Antibody Fv substitutions against a Perkinsus olseni protein

The target was the immunoglobulin super DCC subclass member from Perkinsus olseni.

Target sequence: MYFFVNALVIALVAANNACNDVDKNTINGQLFPGYLWHCSKDALLAPKKLIPKCLEEGCGLTDKCAQCFGDFGQCGLSCVEQCLVKPSDPACKACMDKNNCNAPLLTCTGLSQIMPAPTKVSMQCK

Starting Fv, numbered sequentially along its heavy (H:) and light (L:) chains: VH: QVQLVQSGAEVKKPGASVKVSCKAFGYNFTTGSMHWVRQAPGQGLEWVGWILTQYGLTNYAQKFQGRVTMTRDTSISTAYMELSRLRSDDTAVYYCARFSEDEGAFDIWGQGTMVTVSS VL: DIQMTQSPSSVSASVGDRVTIACRASESTSYELNWYQQRPGKAPQLLIYAADTLHSGVPSRFSGSGSGTDFTLTINSLQPEDFATYYCQQAKGLLFTFGGGTKLEIK

Predicted structure:
């Protein structure tokens, strides 16, 4: 009984940490928030499918890690009016928190904190 | 039995406006985007624009900026395209098409609405 | 805007023939390349999405290939119902573009 519980806990933790150390280094770079904003605008009509492709091609993220941001972008569609033009606007953060978009991103990626909101779009990830 | 059903054919004079409707059946209309595509007689497909059906955000091909307005009424699952200041080269069949997020493609098309512009 | 060049503009073929249609995009994009079939007097229908994936109900004689900017639709062993016009389509910057079309006619 004790060993079964320990094995289940280990499996759940491994499934929730999709970004490896190289992914996390890229995500923590100064240009990543602006590049994610670029990807999110370009992929607006299918964020779950197309944001991962944009991040894989431009940032070199692993597929499992990039998919976390696809789910994040899909959640963020509920906040398109507040976030699309100015993600640094306090109204964007308030909407994203209300729709519970940030906590699942942390769980999926294994990041300790959410990326800062960008003030400028970046056409480069690094 | 997902389908898009469009309003009937229209005959208009140059300078008038036309408003075509597209009613959705069998899926959640507020999901994703609705597109409009036209086809002049004997010609290819020409994309006109899209609307996000839940939020009303639109984007139009540059050729139609200032003349096209896309709207929707979510209570009756209907999208609309209005084209103003009509001219003879606006004569075409106008299609609505659903953009499938999963396929990244136009998976369901309306039957088309013929709009004829003649003096 | 992304530009789509489709060739040939028309092709004549017989039932049982193999036909190849090409589509070239002016640049690559994260939106995927799609193919549509339009029979005379009908609305277009999705044939292939994601360059190479058959839409539900599409016969296996259709196949798509390519990546980046160069794409091909192939029809093996043409059937009478395959005589139609074929369009490729892609998007960039939230703007959508169709190729000029390829009309497949019975010889």
């Amino acid at each position: 009984m004790y060993f079964f519980v320990n094995a289940l806990v280990i499996a759940l933790v491994a499934a929730n940490n999709a970004c490896n150390d190289v992914d996390k280094n890229t995500i923590n770079g100064q240009l990543f928030p602006g590049y994610l904003w670029h990807c999110s605008k370009d992929a607006l009509l299918a964020p779950k499918k197309l944001i991962p492709k944009c991040l894989e091609e431009g940032c070199g993220l692993t597929d499992k890690c990039a998919q976390c941001f696809g789910d994040f972008g899909q959640c963020g569609l509920s906040c398109v009016e507040q976030c699309l033009v100015k993600p640094s606007d306090p109204a964007c953060k308030a909407c994203m928190d209300k729709n519970n978009c940030n906590a699942p991103l942390l769980t999926c990626t294994g990041l300790s904190q959410i990326m800062p909101a960008p003030t400028k779009v970046s056409m480069q990830c690094k | 039995q997902v389908q898009l059903v469009q309003s009937g054919a229209e005959v208009k004079k140059p300078g008038a406006s036309v408003k075509v409707s597209c009613k959705a059946f069998g899926y959640n209309f507020t999901t994703g985007s609705m597109h409009w595509v036209r086809q002049a007689p004997g010609q290819g497909l020409e994309w006109v624009g899209w609307i996000l059906t839940q939020y009303g955000l639109t984007n139009y091909a540059q050729k139609f900026q200032g003349r096209v307005t896309m709207t929707r009424d979510t209570s009756i699952s209907t999208a609309y395209m209005e084209l103003s200041r009509l001219r003879s080269d606006d004569t075409a069949v106008y299609y609505c098409a659903r953009f499938s997020e999963d396929e990244g493609a136009f998976d369901i098309w309306g039957q088309g609405t013929m709009v004829t512009v003649s003096s | 805007d992304i530009q789509m060049t489709q060739s040939p503009s028309s092709v004549s073929a017989s039932v049982g023939d193999r036909v190849t249609i090409a589509c070239r995009a002016s640049e690559s994009t994260s939106y995927e390349l799609n193919w549509y079939q339009q029979r005379p007097g009908k609305a277009p229908q999705l044939l292939i999405y994601a360059a190479d994936t058959l839409h539900s109900g599409v016969p296996s004689r259709f196949s798509g290939s390519g990546s980046g900017t160069d794409f091909t639709l192939t029809i093996n062993s043409l059937q009478p119902e395959d005589f139609a016009t074929y369009y490729c389509q892609q998007a960039k910057g939230l703007l959508f573009t169709f190729g000029g079309g390829t009309k497949l006619e019975i010889k």

All structures and effects on binding were computed, and none was measured experimentally.

The first variant, L:G93K in CDR-L3, was predicted to bind worse than the starting design. The backbone of L:Gly93 had hydrogen-bonded to target Asp42, whereas lysine found no stable partner, and L:Ser30 also lost its bond to Asp42. Despite its complementary charge, lysine may have disturbed a backbone arrangement that suited glycine.

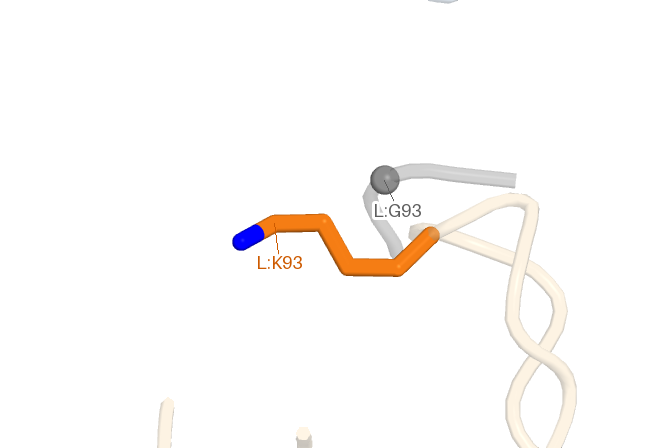
L:G93K, with the old binder laid onto the new pose, the old side chain gray and the new orange; target residues, blue in other close-ups, are too distant to appear. Only one of the repeated predictions is pictured each time, with dashes for its possible hydrogen bonds; some don't hold up in repeat predictions, and the text doesn't count them.

Next door, L:L94Y gave a poorer predicted binder. Tyrosine kept leucine's contact with target Leu44 and reached Leu84, but hydrogen bonds from L:Ser30 to target Lys53 and from L:Tyr31 to target Asp42 disappeared. Fitting the ring may have shifted CDR-L1, at a cost that a new backbone bond from L:Ser30 to Asp42 did not repay.

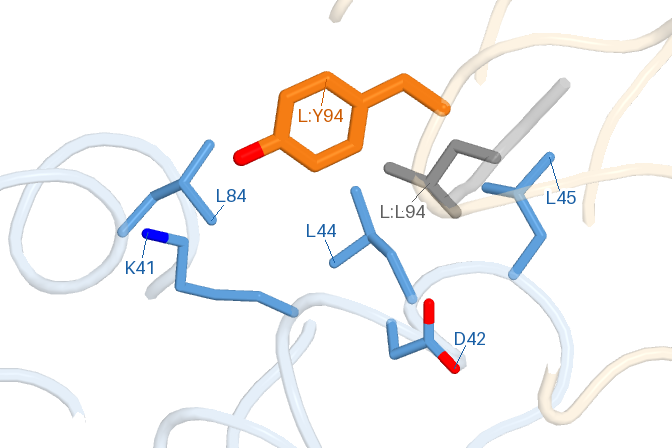
L:L94Y with target Lys41, Asp42, Leu44, Leu45 and Leu84.

H:F99I in CDR-H3 was predicted to be severely damaging. Phenylalanine had rested against target Leu45, and a shorter, branched side chain might not replace its broad face. The variant could not be placed reliably on the target, however, so its contacts remained unknown.

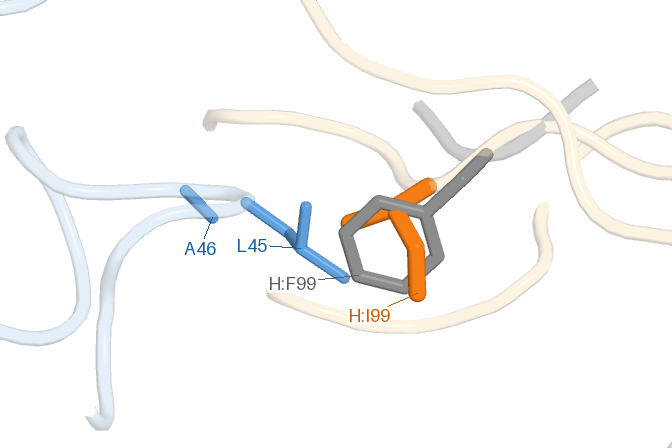
H:F99I with target Leu45 and Ala46.

In CDR-H2, H:L52M was predicted to strengthen binding, and this variant became the incumbent. Methionine touched target Leu44 and Leu45 just as leucine had, while H:Tyr55 lost its hold on target Ser78. The contacts did not explain the gain, though a flexible, unbranched chain may have fitted the leucines more comfortably.

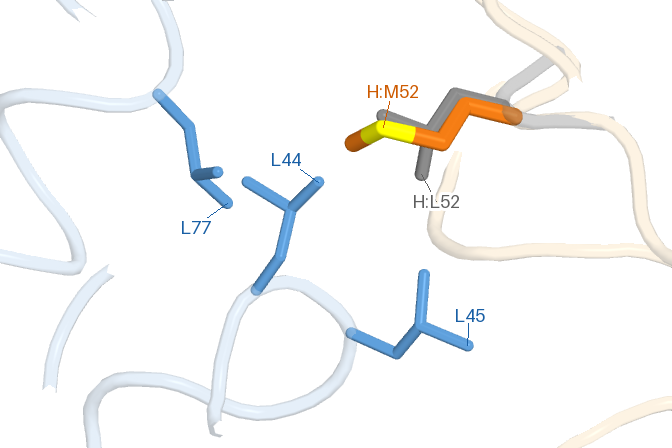
H:L52M with target Leu44, Leu45 and Leu77.

On that background, H:W50F in the same loop was predicted to be harmless. The smaller ring still met target Leu45, suggesting that the full bulk of tryptophan was unnecessary, although H:Glu101 lost contact with target Ala46. With no clear gain, tryptophan stayed.

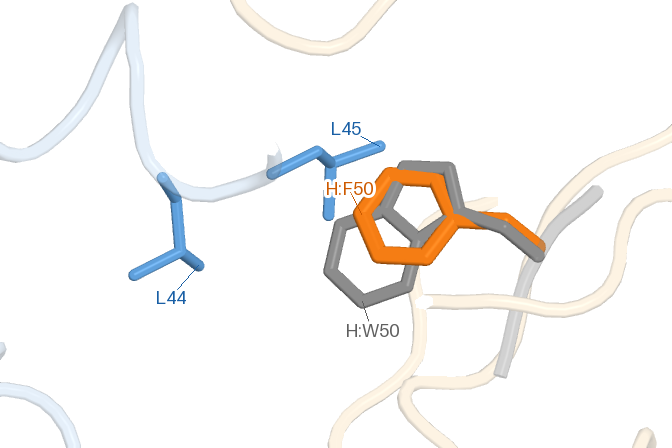
H:W50F with target Leu44 and Leu45.

The CDR-L1 substitution L:E32L was predicted to weaken binding greatly. Glutamate had formed a salt bridge with target Lys53, while leucine made no lasting contact. Neighboring L:Tyr31 also let go of target Asp42, and H:Met52 of target Leu45. Removing the lysine's charged partner apparently unsettled more than the immediate site.

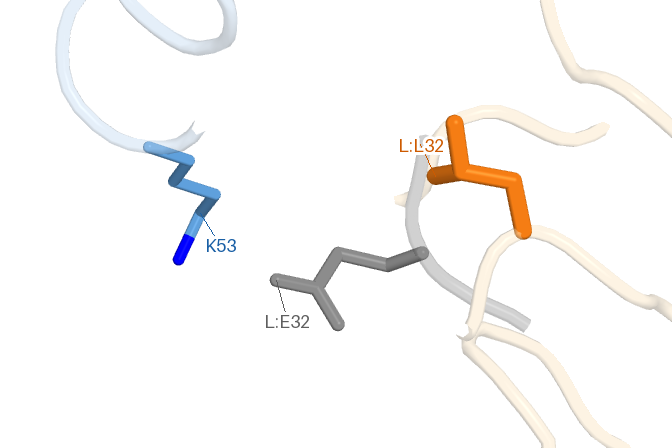
L:E32L with target Lys53.

With H:E101Y in CDR-H3, the Fv was a far poorer predicted binder. Tyrosine retained glutamate's contact with target Ala46 and added Leu45, so the contacts alone did not account for the drop. The lost negative charge or the difficulty of housing a large ring could have been responsible.

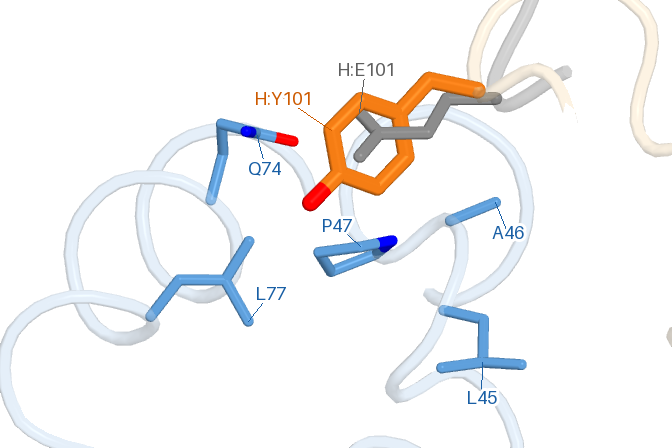
H:E101Y with target Leu45, Ala46, Pro47, Gln74 and Leu77.

L:Y31F, which removed a hydroxyl from CDR-L1, was predicted to be harmful. Tyrosine had hydrogen-bonded to the backbone of target Asp42 and lain against Asp42, Ala43 and Leu50. Phenylalanine kept only Leu50, and the bond from L:Gly93 to Asp42 went too. The hydroxyl probably anchored the ring where it could pack well.

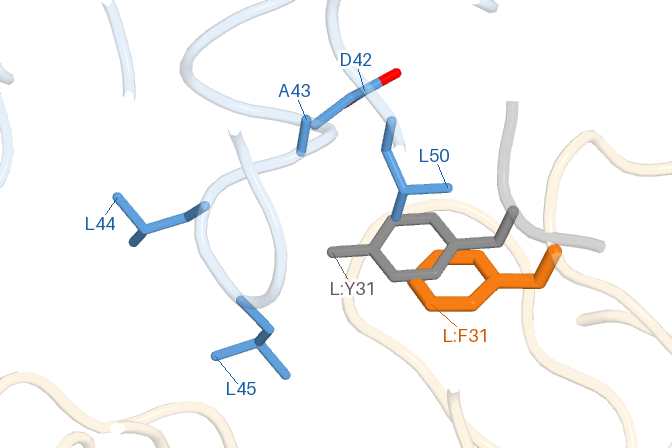
L:Y31F with target Asp42, Ala43, Leu44, Leu45 and Leu50.

Back in CDR-L3, L:L94Q was predicted to be tolerated. Glutamine preserved the contact with target Leu44 and exchanged packing against Asp42 for a hydrogen bond to the backbone of Lys41. The trade seemed even, suggesting that this position accepted a flexible polar chain more readily than tyrosine's ring. The incumbent kept leucine.

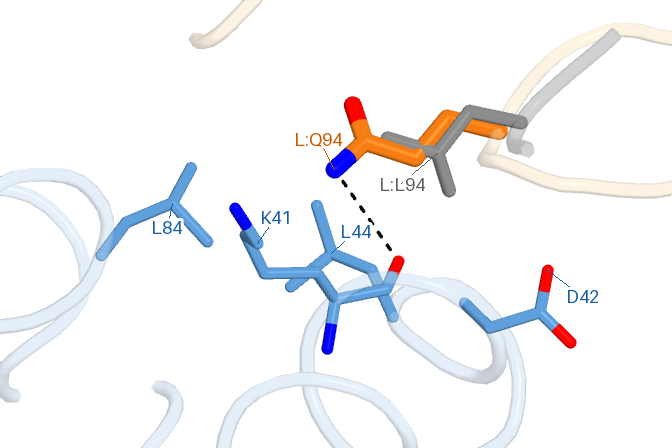
L:L94Q with target Lys41, Asp42, Leu44 and Leu84.

The L:E32S variant was predicted to bind worse. Short, neutral serine could not replace the salt bridge to target Lys53, and L:Tyr31 stopped packing against target Asp42 and Ala43. The penalty was milder than with leucine, perhaps because a small polar group suited these charged surroundings better than a hydrophobic one.

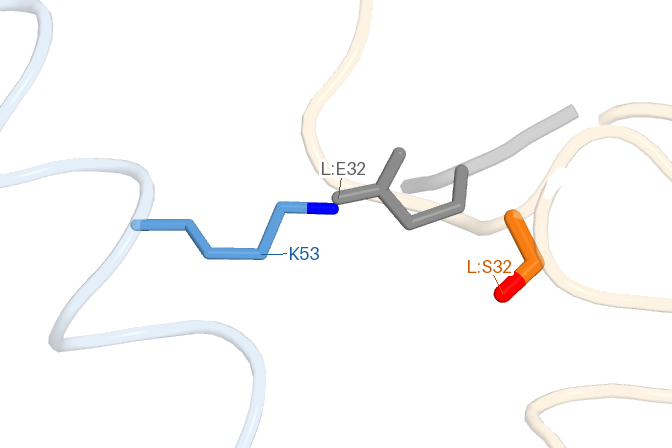
L:E32S with target Lys53.

H:F99P was predicted to be very harmful. Proline lost the ring's contact with target Leu45, and H:Ser33 and H:Met52 came away from that leucine as well. Proline may have distorted CDR-H3, but the similar result with isoleucine pointed to the missing aromatic ring as a shared cause.

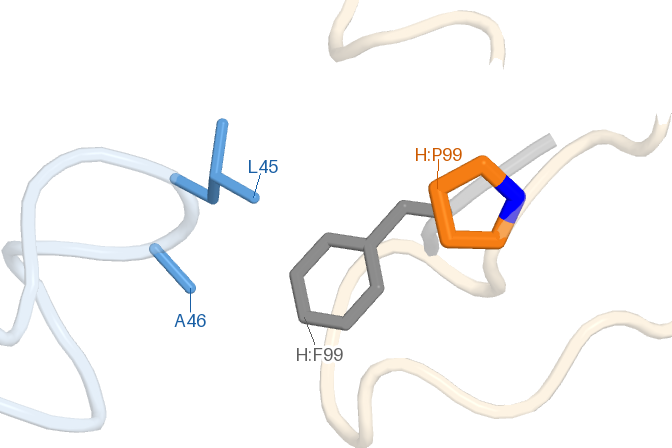
H:F99P with target Leu45 and Ala46.

In CDR-L1, L:S30I was predicted to be advantageous and joined H:L52M in the incumbent. Serine had by then been touching only target Cys54. Isoleucine spread across target Asp42, Ala43, Leu50, Lys53 and Cys54, and its backbone hydrogen-bonded to Lys53. Covering this helical surface with a nonpolar side chain likely outweighed the contacts that H:Ser33 and H:Met52 lost with target Leu45.

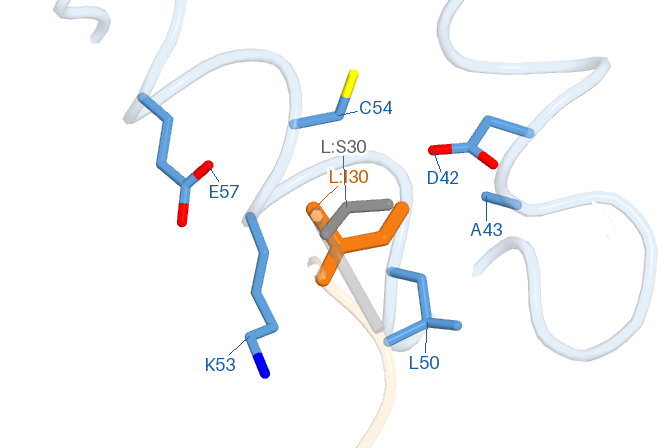
L:S30I with target Asp42, Ala43, Leu50, Lys53, Cys54 and Glu57.

H:G104V in CDR-H3 produced a better predicted binder and was also carried forward. Glycine had made no persistent contact, whereas valine reached target Lys49 and Leu50, and L:Glu32 ceased to lean on Lys49. Valine plausibly filled unused space beside the leucine and the hydrocarbon stem of the lysine.

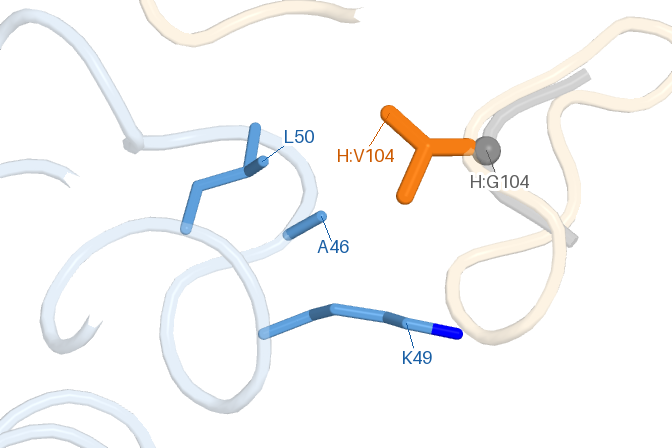
H:G104V with target Ala46, Lys49 and Leu50.

L:I30L was predicted to leave binding about unchanged. Leucine covered the same patch, kept the backbone bond to target Lys53 and also packed against that residue. L:Tyr31 gained a bond to the backbone of target Leu45, while L:Gly93 lost its bond to target Asp42. Nonpolar bulk seemed to matter more than branching, and isoleucine remained.

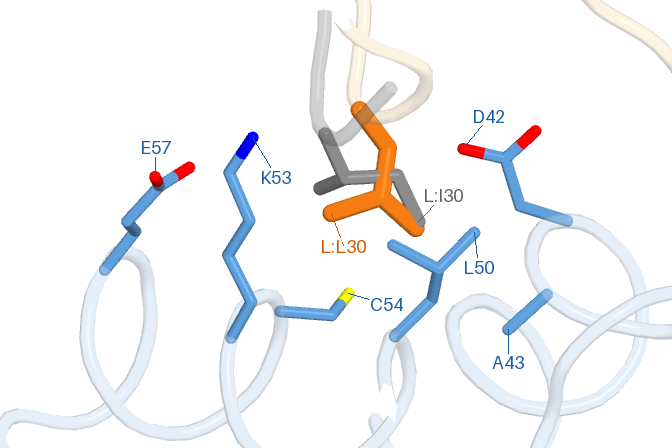
L:I30L with target Asp42, Ala43, Leu50, Lys53, Cys54 and Glu57.

Repeated on the updated incumbent, H:W50F was predicted to be tolerated but brought no advantage and was not kept. Phenylalanine again stood in for tryptophan against target Leu45, this time with H:Tyr55 losing its packing against target Leu77. Either ring appeared adequate in both backgrounds.

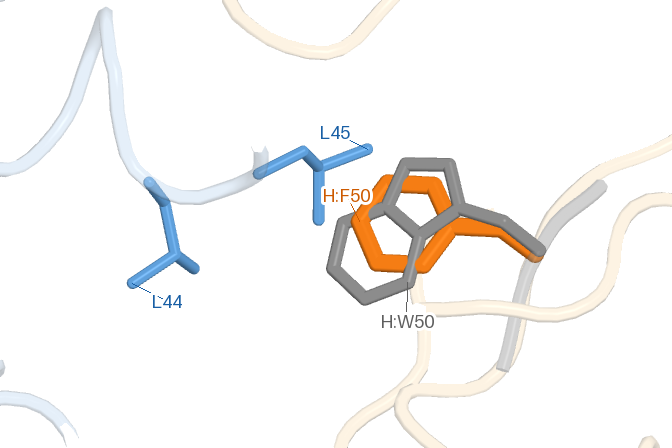
H:W50F with target Leu44 and Leu45.

The best design overall combined H:L52M, L:S30I and H:G104V. It had a confidently modeled interface and was predicted to bind far better than the start.

Final Fv: VH: QVQLVQSGAEVKKPGASVKVSCKAFGYNFTTGSMHWVRQAPGQGLEWVGWIMTQYGLTNYAQKFQGRVTMTRDTSISTAYMELSRLRSDDTAVYYCARFSEDEVAFDIWGQGTMVTVSS VL: DIQMTQSPSSVSASVGDRVTIACRASESTIYELNWYQQRPGKAPQLLIYAADTLHSGVPSRFSGSGSGTDFTLTINSLQPEDFATYYCQQAKGLLFTFGGGTKLEIK

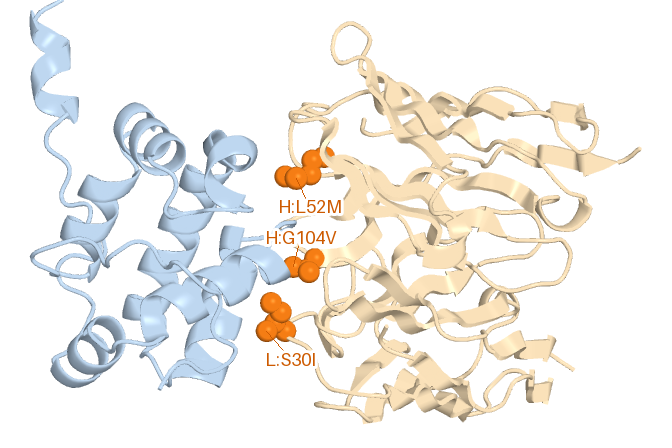
The final complex, with the target pale blue, the binder pale orange and the side chains that differ from the start as orange spheres.

The predictions favored a hydrophobic cradle for the target loop bearing Leu44 and Leu45. Aromatic H:Phe99, H:Trp50 and L:Phe96 surrounded Leu45, with phenylalanine also acceptable at H:50. Against Leu44, methionine was preferred to leucine at H:52, and either leucine or glutamine served at L:94. H:Tyr55 extended the interface to target Leu77, Ser78 and Val80, though neither it nor L:Phe96 was varied.

On the helices flanking that loop, the predictions favored aliphatic side chains, namely isoleucine or leucine at L:30 and valine at H:104. They also favored hydrogen bonds to target Asp42 from L:Tyr31 and the backbone of L:Gly93. Glutamate was preferred at H:101 and L:32, although the latter's salt bridge was absent from the final model.

The changes to avoid, by these predictions, were above all isoleucine or proline at H:99, leucine at L:32 and tyrosine at H:101, followed by serine at L:32, phenylalanine at L:31, lysine at L:93 and tyrosine at L:94. Extra contact paid off where small residues became aliphatic ones beside target Leu50, but not where tyrosine replaced a side chain already packed against the target loop.